# A helical minibinder on the loops of a redoxin

The surface covered by the binder consists mostly of loops. It offers exposed hydrophobic side chains, backbone groups available for hydrogen bonding, and a few charges. It belongs to a redoxin domain-containing protein from Aquificaceae, and the sequence used may be just one domain of that protein.

Target sequence: MIKALLFFIFLILLSCKEETIYDLTFFDLSGRAVKIGSQGNKLLLYVWSGTCIGHTEDLKVLNSNYEKLTKDYLVVSVAVFMTSEGIKEFLQKVKIEPRFPILADPKGNLTEIEKLIFLPATLVFTPEGKLLNNYPRFPLQRLMSGLHHHY

Starting binder, 89 residues: DYQERLARLLLKQAIEFRKRSEDPGVPRSELRFNAENTLSMMKDFIKELKRAEKEAGKSDPEKERRARKLLRFVKALYRAFKALVDRVL

Here is the predicted structure of the unmutated complex.
């Protein structure tokens, strides 16, 4: 009786699935709570903050190559430690009209769950939400080459 | 609270920079870029914490104390990290 109860409690604890990138809540530019929807492709996640260096150029490169990237990736950007309003002000200041979603993570939740350290960074996930790569900055050639070159 | 989470991230960046600086496989240009970004984030966060301390000041003593405590931590981290960067690069 007691051993069966302990085993049942153990099974409940094992049922707590590891949180994935798709379980995290972000905010769109309108301030609405959203989650990244898995769509069967690898997820390309560009992560930055407003006080980074190089993120403006990276966002422009991403924007210019968006259509090529979406052949093989779901493309999303997350700005950590920024509000939706802060992101909008930044985009207007640097005159970027993004062709991809830019989501706010004002509390920086992403930095704790994915063990993200340096910014800006490009993270690649399986369609199931398992981390495959963590690149510094936005390595366009590596992202394009790694998908098409070998197969 | 995002401020504590950001302070924790900056500490992680400083620790990771030290590890990477000892790895001969890491290009010096990457170390420099990491250092520049981390220093930029620390300086901006220090400015933010000073502003938060001033704005909380007389009307919210607990918020002021929290900001001041965190400000002391981040300033100390900045000085230690900058010294490390200067030795490595």
């Amino acid at each position: 009786m007691i051993k069966a109860l302990l085993f049942f409690i153990f099974l409940i604890l094992l049922s707590c699935k590891e949180e994935t990138i798709y379980d995290l809540t972000f905010f769109d530019l309108s301030g609405r709570a959203v989650k990244i929807g898995s769509q069967g492709n690898k997820l390309l996640l560009y992560v930055w903050s407003g006080t980074c260096i190089g993120h403006t150029e990276d966002l422009k490169v991403l924007n210019s190559n968006y259509e090529k990237l979406t052949k093989d990736y779901l493309v999303v950007s997350v700005a950590v430690f920024m509000t939706s309003e802060g992101i909008k002000e930044f985009l207007q200041k640097v005159k970027i009209e993004p062709r991809f979603p830019i989501l706010a993570d004002p509390k920086g939740n992403l930095t704790e769950i994915e063990k993200l350290i340096f910014l800006p960074a490009t993270l690649v996930f399986t369609p199931e939400g398992k981390l495959l790569n963590n690149y510094p900055r936005f390595p366009l050639q590596r992202l394009m080459s790694g998908l098409h070159h070998h197969y | 609270d995002y401020q504590e989470r950001l302070a924790r991230l900056l500490l992680k960046q400083a620790i990771e920079f030290r590890k990477r600086s000892e790895d001969p496989g890491v290009p010096r240009s990457e170390l420099r870029f990491n250092a520049e970004n981390t220093l930029s984030m620390m300086k901006d966060f220090i400015k933010e914490l000073k502003r938060a301390e001033k704005e909380a000041g007389k009307s919210d003593p607990e918020k002021e104390r929290r900001a001041r405590k965190l400000l002391r931590f981040v300033k100390a981290l900045y000085r230690a990290f900058k010294a490390l960067v200067d030795r490595v690069l």

The binder's first helix runs past target Phe81 and along the stretch from Lys107 to Phe118. Its second helix covers target Thr51 to Ile53 and reaches Phe118, Pro120 and Arg137.

Every structure and binding outcome here comes from computation, not measurement. Each mutant carries one or two swaps in the binder and is compared with the parent sequence, meaning the best design up to that point.

## 1. M41F

The swap M41F, in helix 2, leaves predicted affinity about the same. Met41 only grazes target Thr51 and Leu119, whereas the phenylalanine ring rests against target Ser49, Phe81 and Leu119. There is room for a ring, but the added contact brings no evident benefit, and the parent sequence keeps methionine.

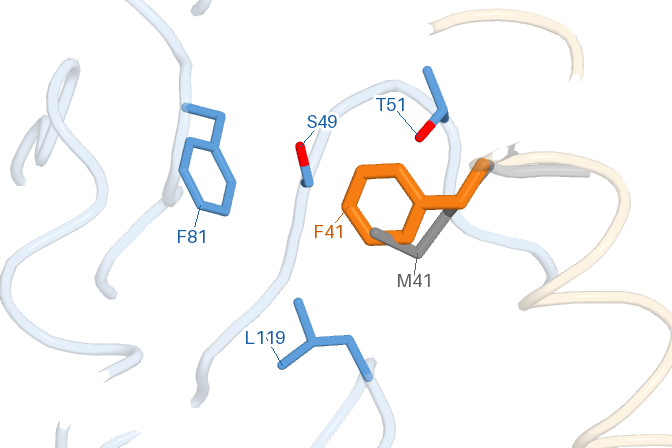
M41F beside target Ser49, Thr51, Phe81 and Leu119, with the old side chain in gray, the new one in orange and the target's residues in blue. These views use one predicted model apiece and draw its polar contacts as dashes; the text counts only contacts that most of the models share.

## 2. K63E

K63E is computed to be neutral. Position 63 lies in helix 3, where neither lysine nor glutamate makes lasting contact with the target. That probably explains why even a charge reversal matters so little. The swap is not carried forward.

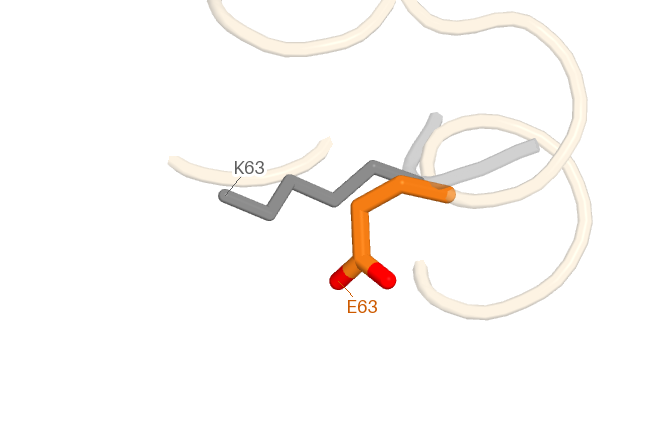
K63E, with no target residue near enough to be drawn.

## 3. L9Q and E16A

Together, the helix 1 swaps L9Q and E16A give a large predicted loss. Leu9 sits against target Phe81, Thr111 and Ile117; glutamine trades that packing for hydrogen bonds to the backbone of target Leu116 and Ile117. Ala16 still touches target Phe118 but no longer reaches Ile117.

Binder Gln13 also loses its hydrogen bond to the target's Ile117 backbone, while binder Asn37 gains one to the Leu119 backbone. The new polar contacts apparently cannot replace what is lost, though either swap could be responsible. Both are dropped.

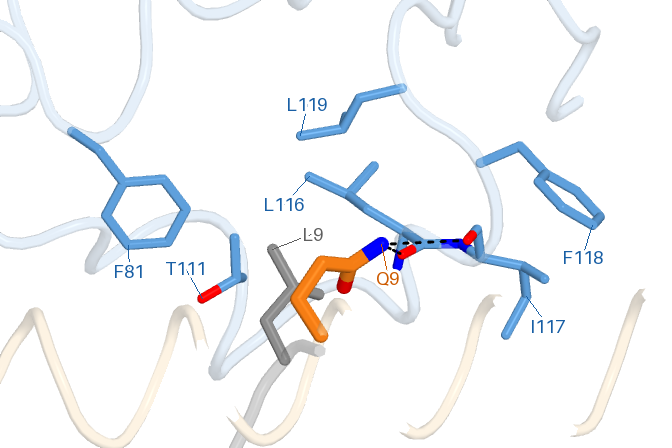
L9Q among target Phe81, Thr111, Leu116 and Ile117.

## 4. Q13R

On its own, Q13R is predicted to weaken binding greatly. From helix 1, Gln13 lies against target Ile117 and Phe118 and hydrogen-bonds to the Ile117 backbone. With arginine, the binder cannot be placed reliably on the target, so its contacts are unknown. A plausible inference is that this site needs the length and neutral amide of glutamine, which stays.

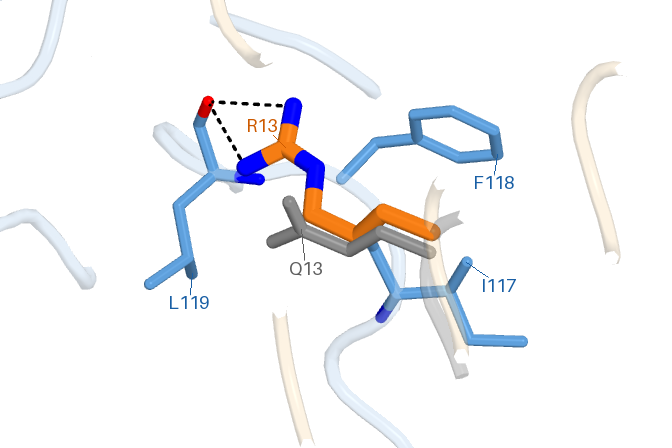
Q13R beside target Ile117, Phe118 and Leu119.

## 5. E4A

Predicted binding is essentially unchanged by E4A. Although helix 1 supplies much of the interface, position 4 has no steady partner on the target as either glutamate or alanine. The parent sequence remains as it is.

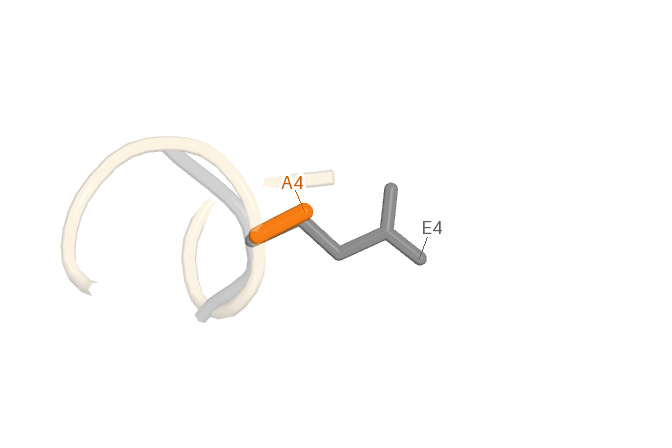
E4A, shown without target residues because none is close enough.

## 6. L9V and F17V

Combining L9V with F17V is computed to be highly unfavorable. The shorter Val9 keeps target Thr111 but loses Phe81 and Ile117. Farther along helix 1, Val17 settles against target Phe118, which Phe17 only brushes.

As in mutant 3, binder Gln13 loses its bond to the target's Ile117 backbone and binder Asn37 gains one to the Leu119 backbone. This shared pattern suggests that position 9 helps seat the helix, although neither mutant isolates it. Both swaps are discarded.

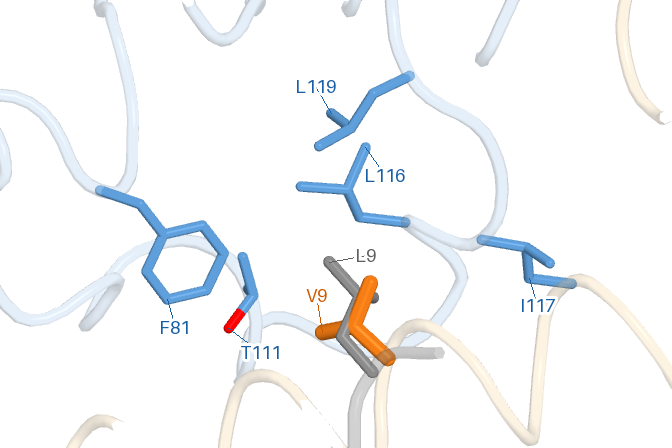
L9V with target Phe81, Thr111, Ile117 and Leu119.

## 7. I15T and R20Q

With I15T and R20Q, both in helix 1, predicted affinity increases. Position 15 stays clear of the target, and Gln20 lies against target Phe118 just as Arg20 does. The new contact appears elsewhere, as binder Lys12 hydrogen-bonds to the backbone of target Thr111.

The swapped residues' own contacts do not explain the gain, and neither swap can be credited alone. Both enter the parent sequence.

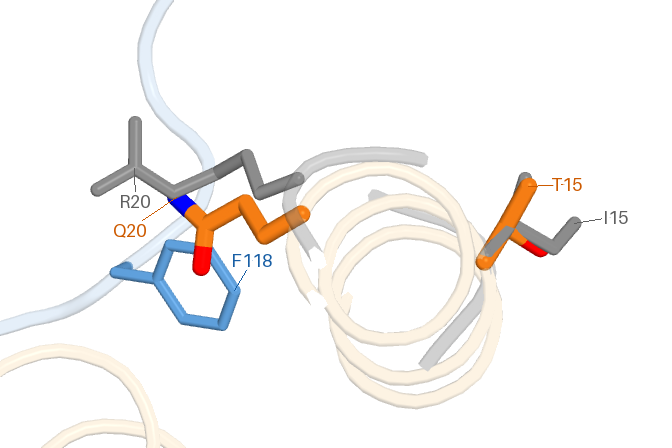
R20Q and I15T, shown with target Phe118.

## 8. Q13F and M41Q

The pair Q13F and M41Q is predicted to impair binding severely. Phe13 spreads across target Leu116 through Leu119, but its ring cannot make glutamine's hydrogen bond to the Ile117 backbone. Gln41 rests on target Thr51, and binder Phe17 moves onto target Phe118.

Meanwhile, binder Leu9 loses target Ile117, and binder Lys12 loses its bond to target Thr111. Alongside Q13R, this suggests that extra bulk is a poor substitute for the amide at position 13, though M41Q may contribute. Neither swap is kept.

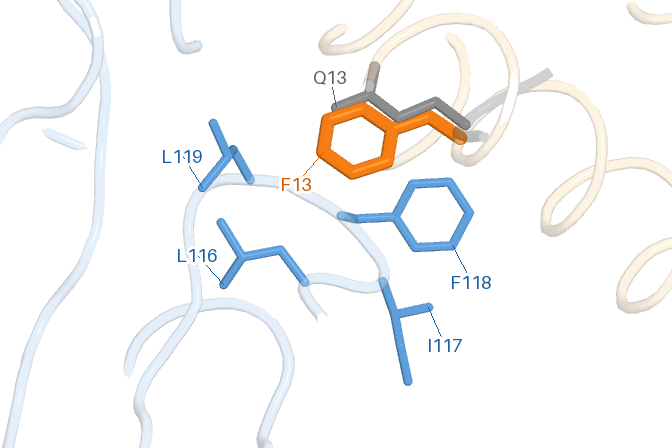
Q13F against target Leu116, Ile117, Phe118 and Leu119.

## 9. R8T and M41H

R8T with M41H produces a predicted loss. In helix 1, Arg8 forms a salt bridge with target Glu112, which the short, neutral threonine does not contact. His41 hydrogen-bonds to target Ser49 and Thr51 and lies against Thr51 and Leu119. The bond from binder Lys12 to target Thr111 disappears.

Losing the charge pair is a reasonable explanation, but histidine's effect cannot be separated from it. The parent sequence is retained.

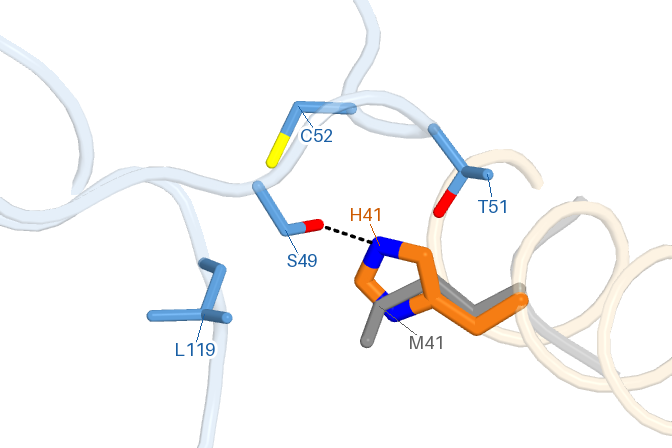
M41H near target Ser49, Thr51, Cys52 and Leu119.

## 10. L6P and K12L

Predicted affinity decreases sharply when L6P and K12L are made in helix 1. Pro6 still touches target Phe81, as leucine does, but proline lacks the backbone NH needed for regular helical hydrogen bonding. Leu12 cannot make lysine's bond to the backbone of target Thr111 and only skims Ile117.

Binder Tyr2 also loses target Phe81, and binder Leu9 loses target Thr111. A disturbed helix, a missing polar contact or both could account for the result. The swaps are set aside.

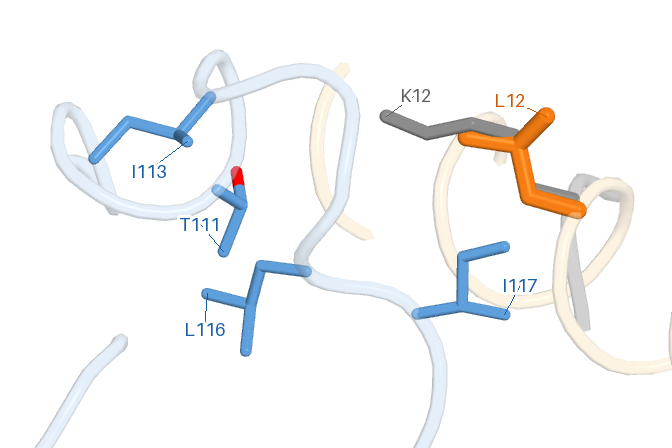
K12L facing target Thr111, Ile113, Leu116 and Ile117.

## 11. F17I and F33L

The mutant carrying F17I and F33L is predicted to weaken binding. In helix 2, the ring of Phe33 spans target Ile53, Pro120 and Arg137, while the smaller leucine reaches only Arg137. Ile17 moves into contact with target Phe118 as binder Gln20 loses it. Reduced coverage at position 33 is a likely cost, though the swaps are not tested separately. Both phenylalanines stay.

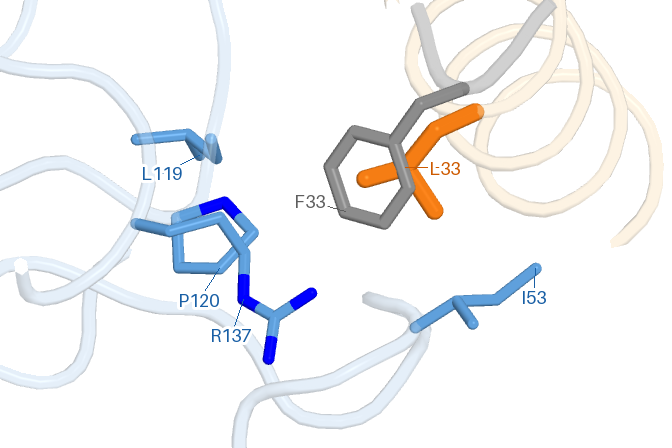
F33L with target Ile53, Pro120 and Arg137.

## 12. L9D and F33Y

L9D paired with F33Y gives a large predicted loss. In the parent sequence, Leu9 lies against target Thr111 and Ile117, and Phe33 against target Ile53, Pro120 and Arg137. The mutant yields no trustworthy arrangement of the complex.

Burying aspartate among largely nonpolar groups would be costly, since its charge must shed water. Tyrosine's added hydroxyl cannot be judged separately, and neither swap is adopted.

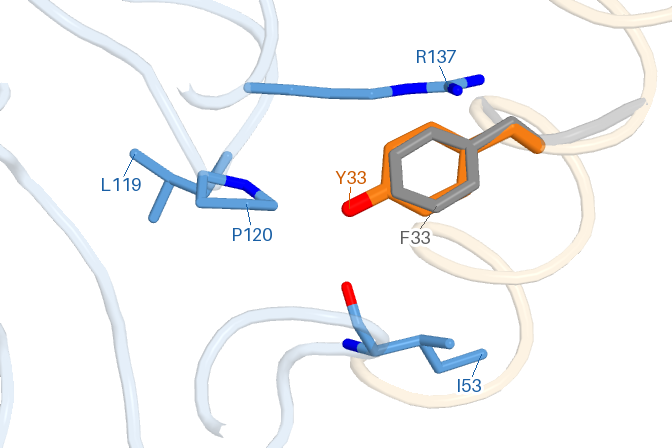
F33Y near target Ile53, Pro120 and Arg137, with the mutant overlaid on the parent's pose.

## 13. L9E and S40H

The combination of L9E and S40H is also computed to be strongly unfavorable. Glutamate puts a charge where Leu9 meets target Thr111 and Ile117. In helix 2, bulky histidine replaces the small Ser40, which hydrogen-bonds to the backbone of target Thr51.

Again the binder's position is too uncertain to assign contacts. The result fits a poor tolerance for acids at position 9, but crowding at position 40 is also possible. The parent sequence stands.

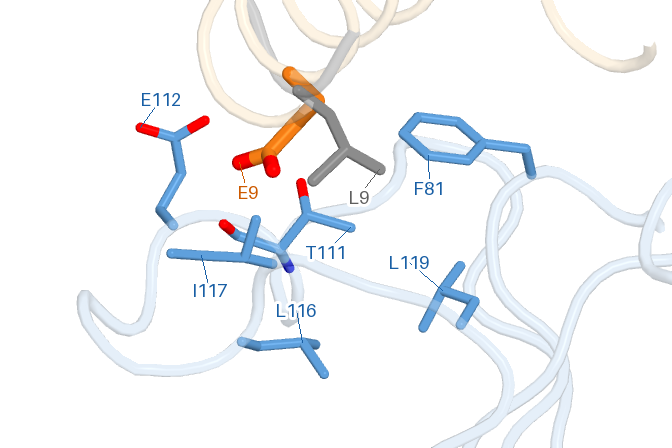
L9E among target Thr111, Glu112, Ile117 and Leu119, with the mutant superimposed on the parent's pose.

## 14. T38S

T38S makes no appreciable difference to predicted affinity. Threonine and serine at this helix 2 position both make only glancing contact with target Phe118. The bond from binder Lys12 to target Thr111 is lost without a clear penalty, a caution against explaining outcomes by that bond alone. Threonine is retained.

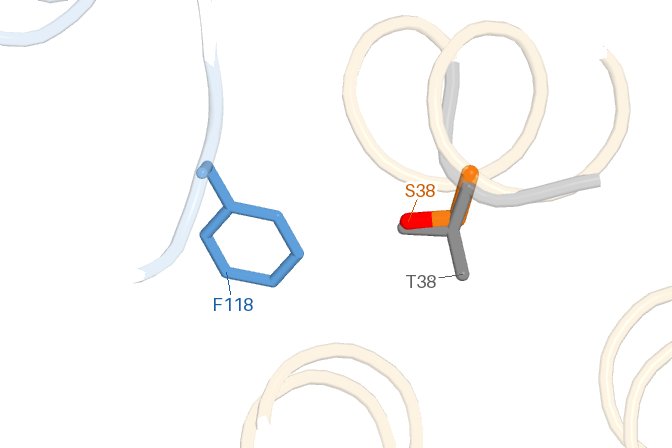
T38S next to target Phe118.

## 15. K12S

The single swap K12S is predicted to impair binding greatly. Serine does not make lysine's bond to the backbone of target Thr111 and only brushes Leu116 and Ile117. Its neighbors also shift: binder Leu9 moves from target Thr111 and Ile117 to Leu116 and Leu119, and binder Gln13 switches its backbone partner from target Ile117 to Leu119.

The long lysine side chain therefore seems to help hold helix 1 in place along this loop, a role larger than one hydrogen bond. It stays in the parent sequence.

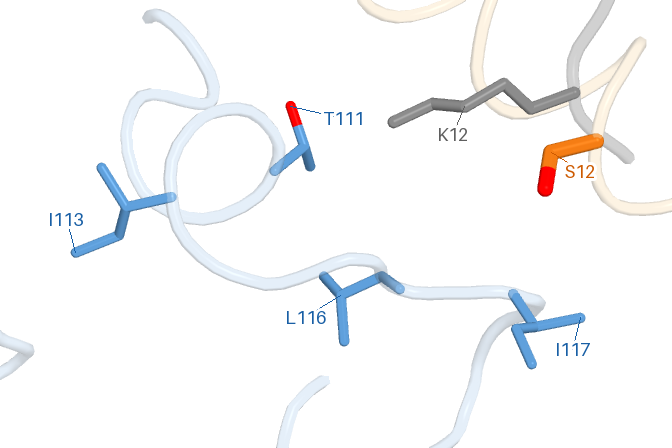
K12S with target Thr111, Ile113, Leu116 and Ile117.

## 16. L9F

L9F is predicted to strengthen binding. Phenylalanine keeps leucine's contacts with target Thr111 and Ile117 and extends to Leu119. Binder Lys12 now also hydrogen-bonds to the backbone of target Ile113 and Leu116 and lies along Ile117.

Because this swap comes alone, the gain can be assigned to it. The broad nonpolar ring probably fills the site more fully and helps position the neighboring lysine. Phe9 joins Thr15 and Gln20 in the parent sequence.

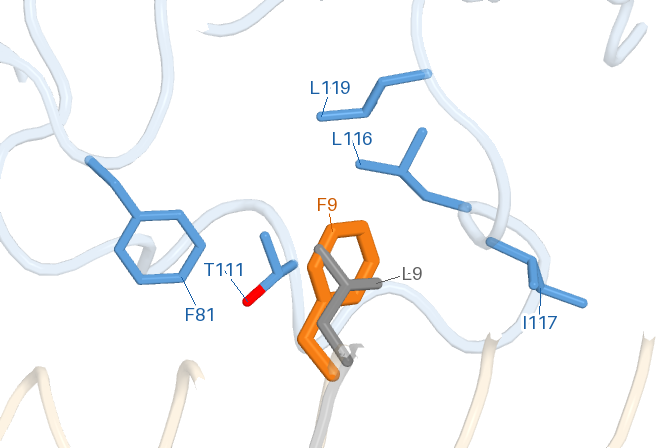
L9F among target Thr111, Leu116, Ile117 and Leu119.

## 17. F9M and N34M

Introducing F9M and N34M makes predicted affinity decrease steeply. Met9 touches target Phe81, Thr111, Leu116 and Leu119 but loses Ile117. In helix 2, Met34 rests on target Phe118, as asparagine does.

Binder Lys12 loses its backbone bonds to target Thr111 and Ile113, and new packing by binder Arg5, Ser40 and Met41 does not compensate. Shape may matter as much as hydrophobicity at position 9, although N34M could share responsibility. Neither swap is carried forward.

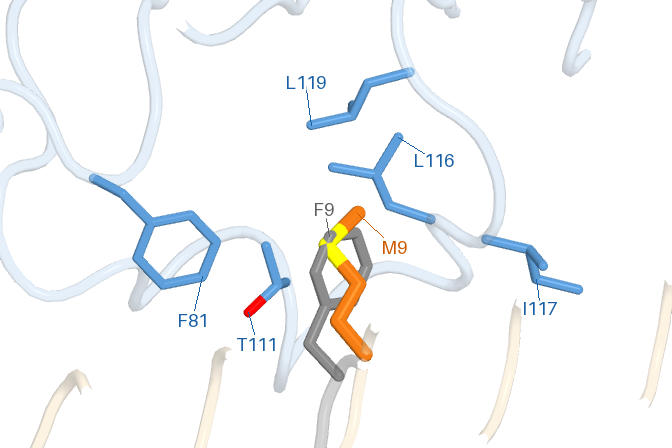
F9M with target Phe81, Thr111, Leu116, Ile117 and Leu119.

## 18. R5L and F17W

For R5L with F17W, the result is a large predicted loss. Near the start of helix 1, Arg5 hydrogen-bonds to target Asn109 and the Lys107 backbone, lies against Gly108 and Glu112, and forms a salt bridge with Glu112. Leucine retains only the packing against Glu112. Trp17 contacts target Phe118, as Phe17 does in this parent.

Binder Met41 gains target Leu119, while binder Lys12 loses its bond to target Ile113. The missing arginine network is the likelier cause, though tryptophan is not tested alone. Both swaps are left behind.

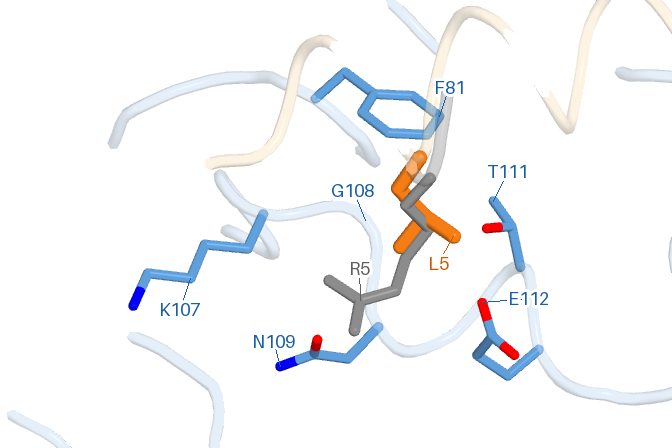
R5L beside target Lys107, Gly108, Asn109 and Glu112.

## 19. F17I and F33E

F17I together with F33E is computed to be unfavorable. Ile17 maintains contact with target Phe118. Glu33 forms a salt bridge with target Arg137 but gives up the ring's packing against Ile53, Pro120 and Arg137. Binder Gln20 also loses target Phe118, and binder Ser40 loses its bond to target Thr51.

An exposed salt bridge may be worth less than the nonpolar coverage it replaces. However, F17I appears both here and in mutant 11, so it could contribute to both losses. The parent sequence is unchanged.

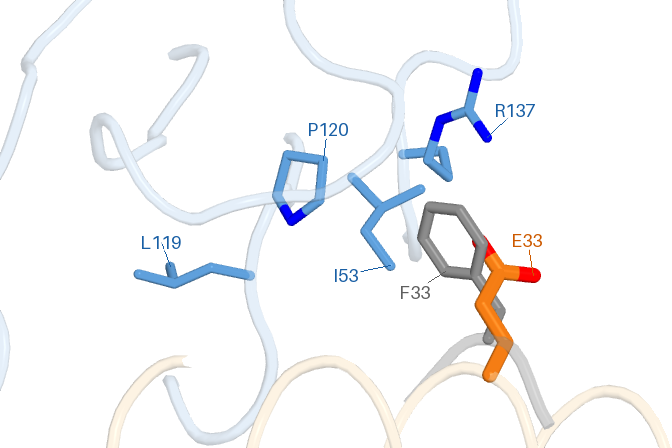
F33E facing target Ile53, Pro120 and Arg137.

## What this target wants from a binder

The best design is mutant 16, which carries L9F, I15T and R20Q. It shows a large predicted gain over the start, and its interface is modelled with confidence.

Final binder: DYQERLARFLLKQATEFRKQSEDPGVPRSELRFNAENTLSMMKDFIKELKRAEKEAGKSDPEKERRARKLLRFVKALYRAFKALVDRVL

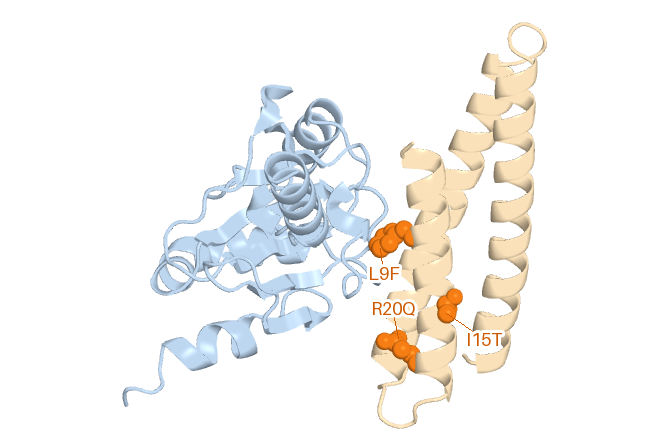
The whole final complex, with the target in pale blue, the binder in pale orange and the side chains that differ from the start as orange spheres.

The predictions favor a helix 1 that combines nonpolar packing with hydrogen bonds to the target's loop backbone. The clearest evidence, from single swaps, concerns binder positions 9, 12 and 13. Position 9 favors phenylalanine against target Thr111, Ile117 and Leu119. Position 12 favors a long lysine reaching the backbone of target Thr111, Ile113 and Leu116. Position 13 favors glutamine, whose amide bonds to the target's Ile117 backbone.

Paired swaps give more tentative support to binder Arg5 and Arg8 near target Glu112, and to binder Phe33 across target Ile53, Pro120 and Arg137. Thr15 and Gln20 are favored as a pair. The modelled interface is completed by binder Tyr2 and Leu6 on target Phe81, binder Glu16, Phe17 and Asn34 around target Phe118, and binder Asn37, Ser40 and Asp44 along target Thr51 to Ile53. The single swaps tried at binder positions 4, 38, 41 and 63 make little predicted difference.

The predictions argue against shortening Lys12 or putting a bulkier residue in place of Gln13. With less certainty, they also disfavor small, polar or acidic residues at position 9, proline within helix 1, and removal of the arginines at positions 5 and 8 or the ring at position 33. On this surface, they favor new contacts that leave helix 1 seated against the target's loop backbone.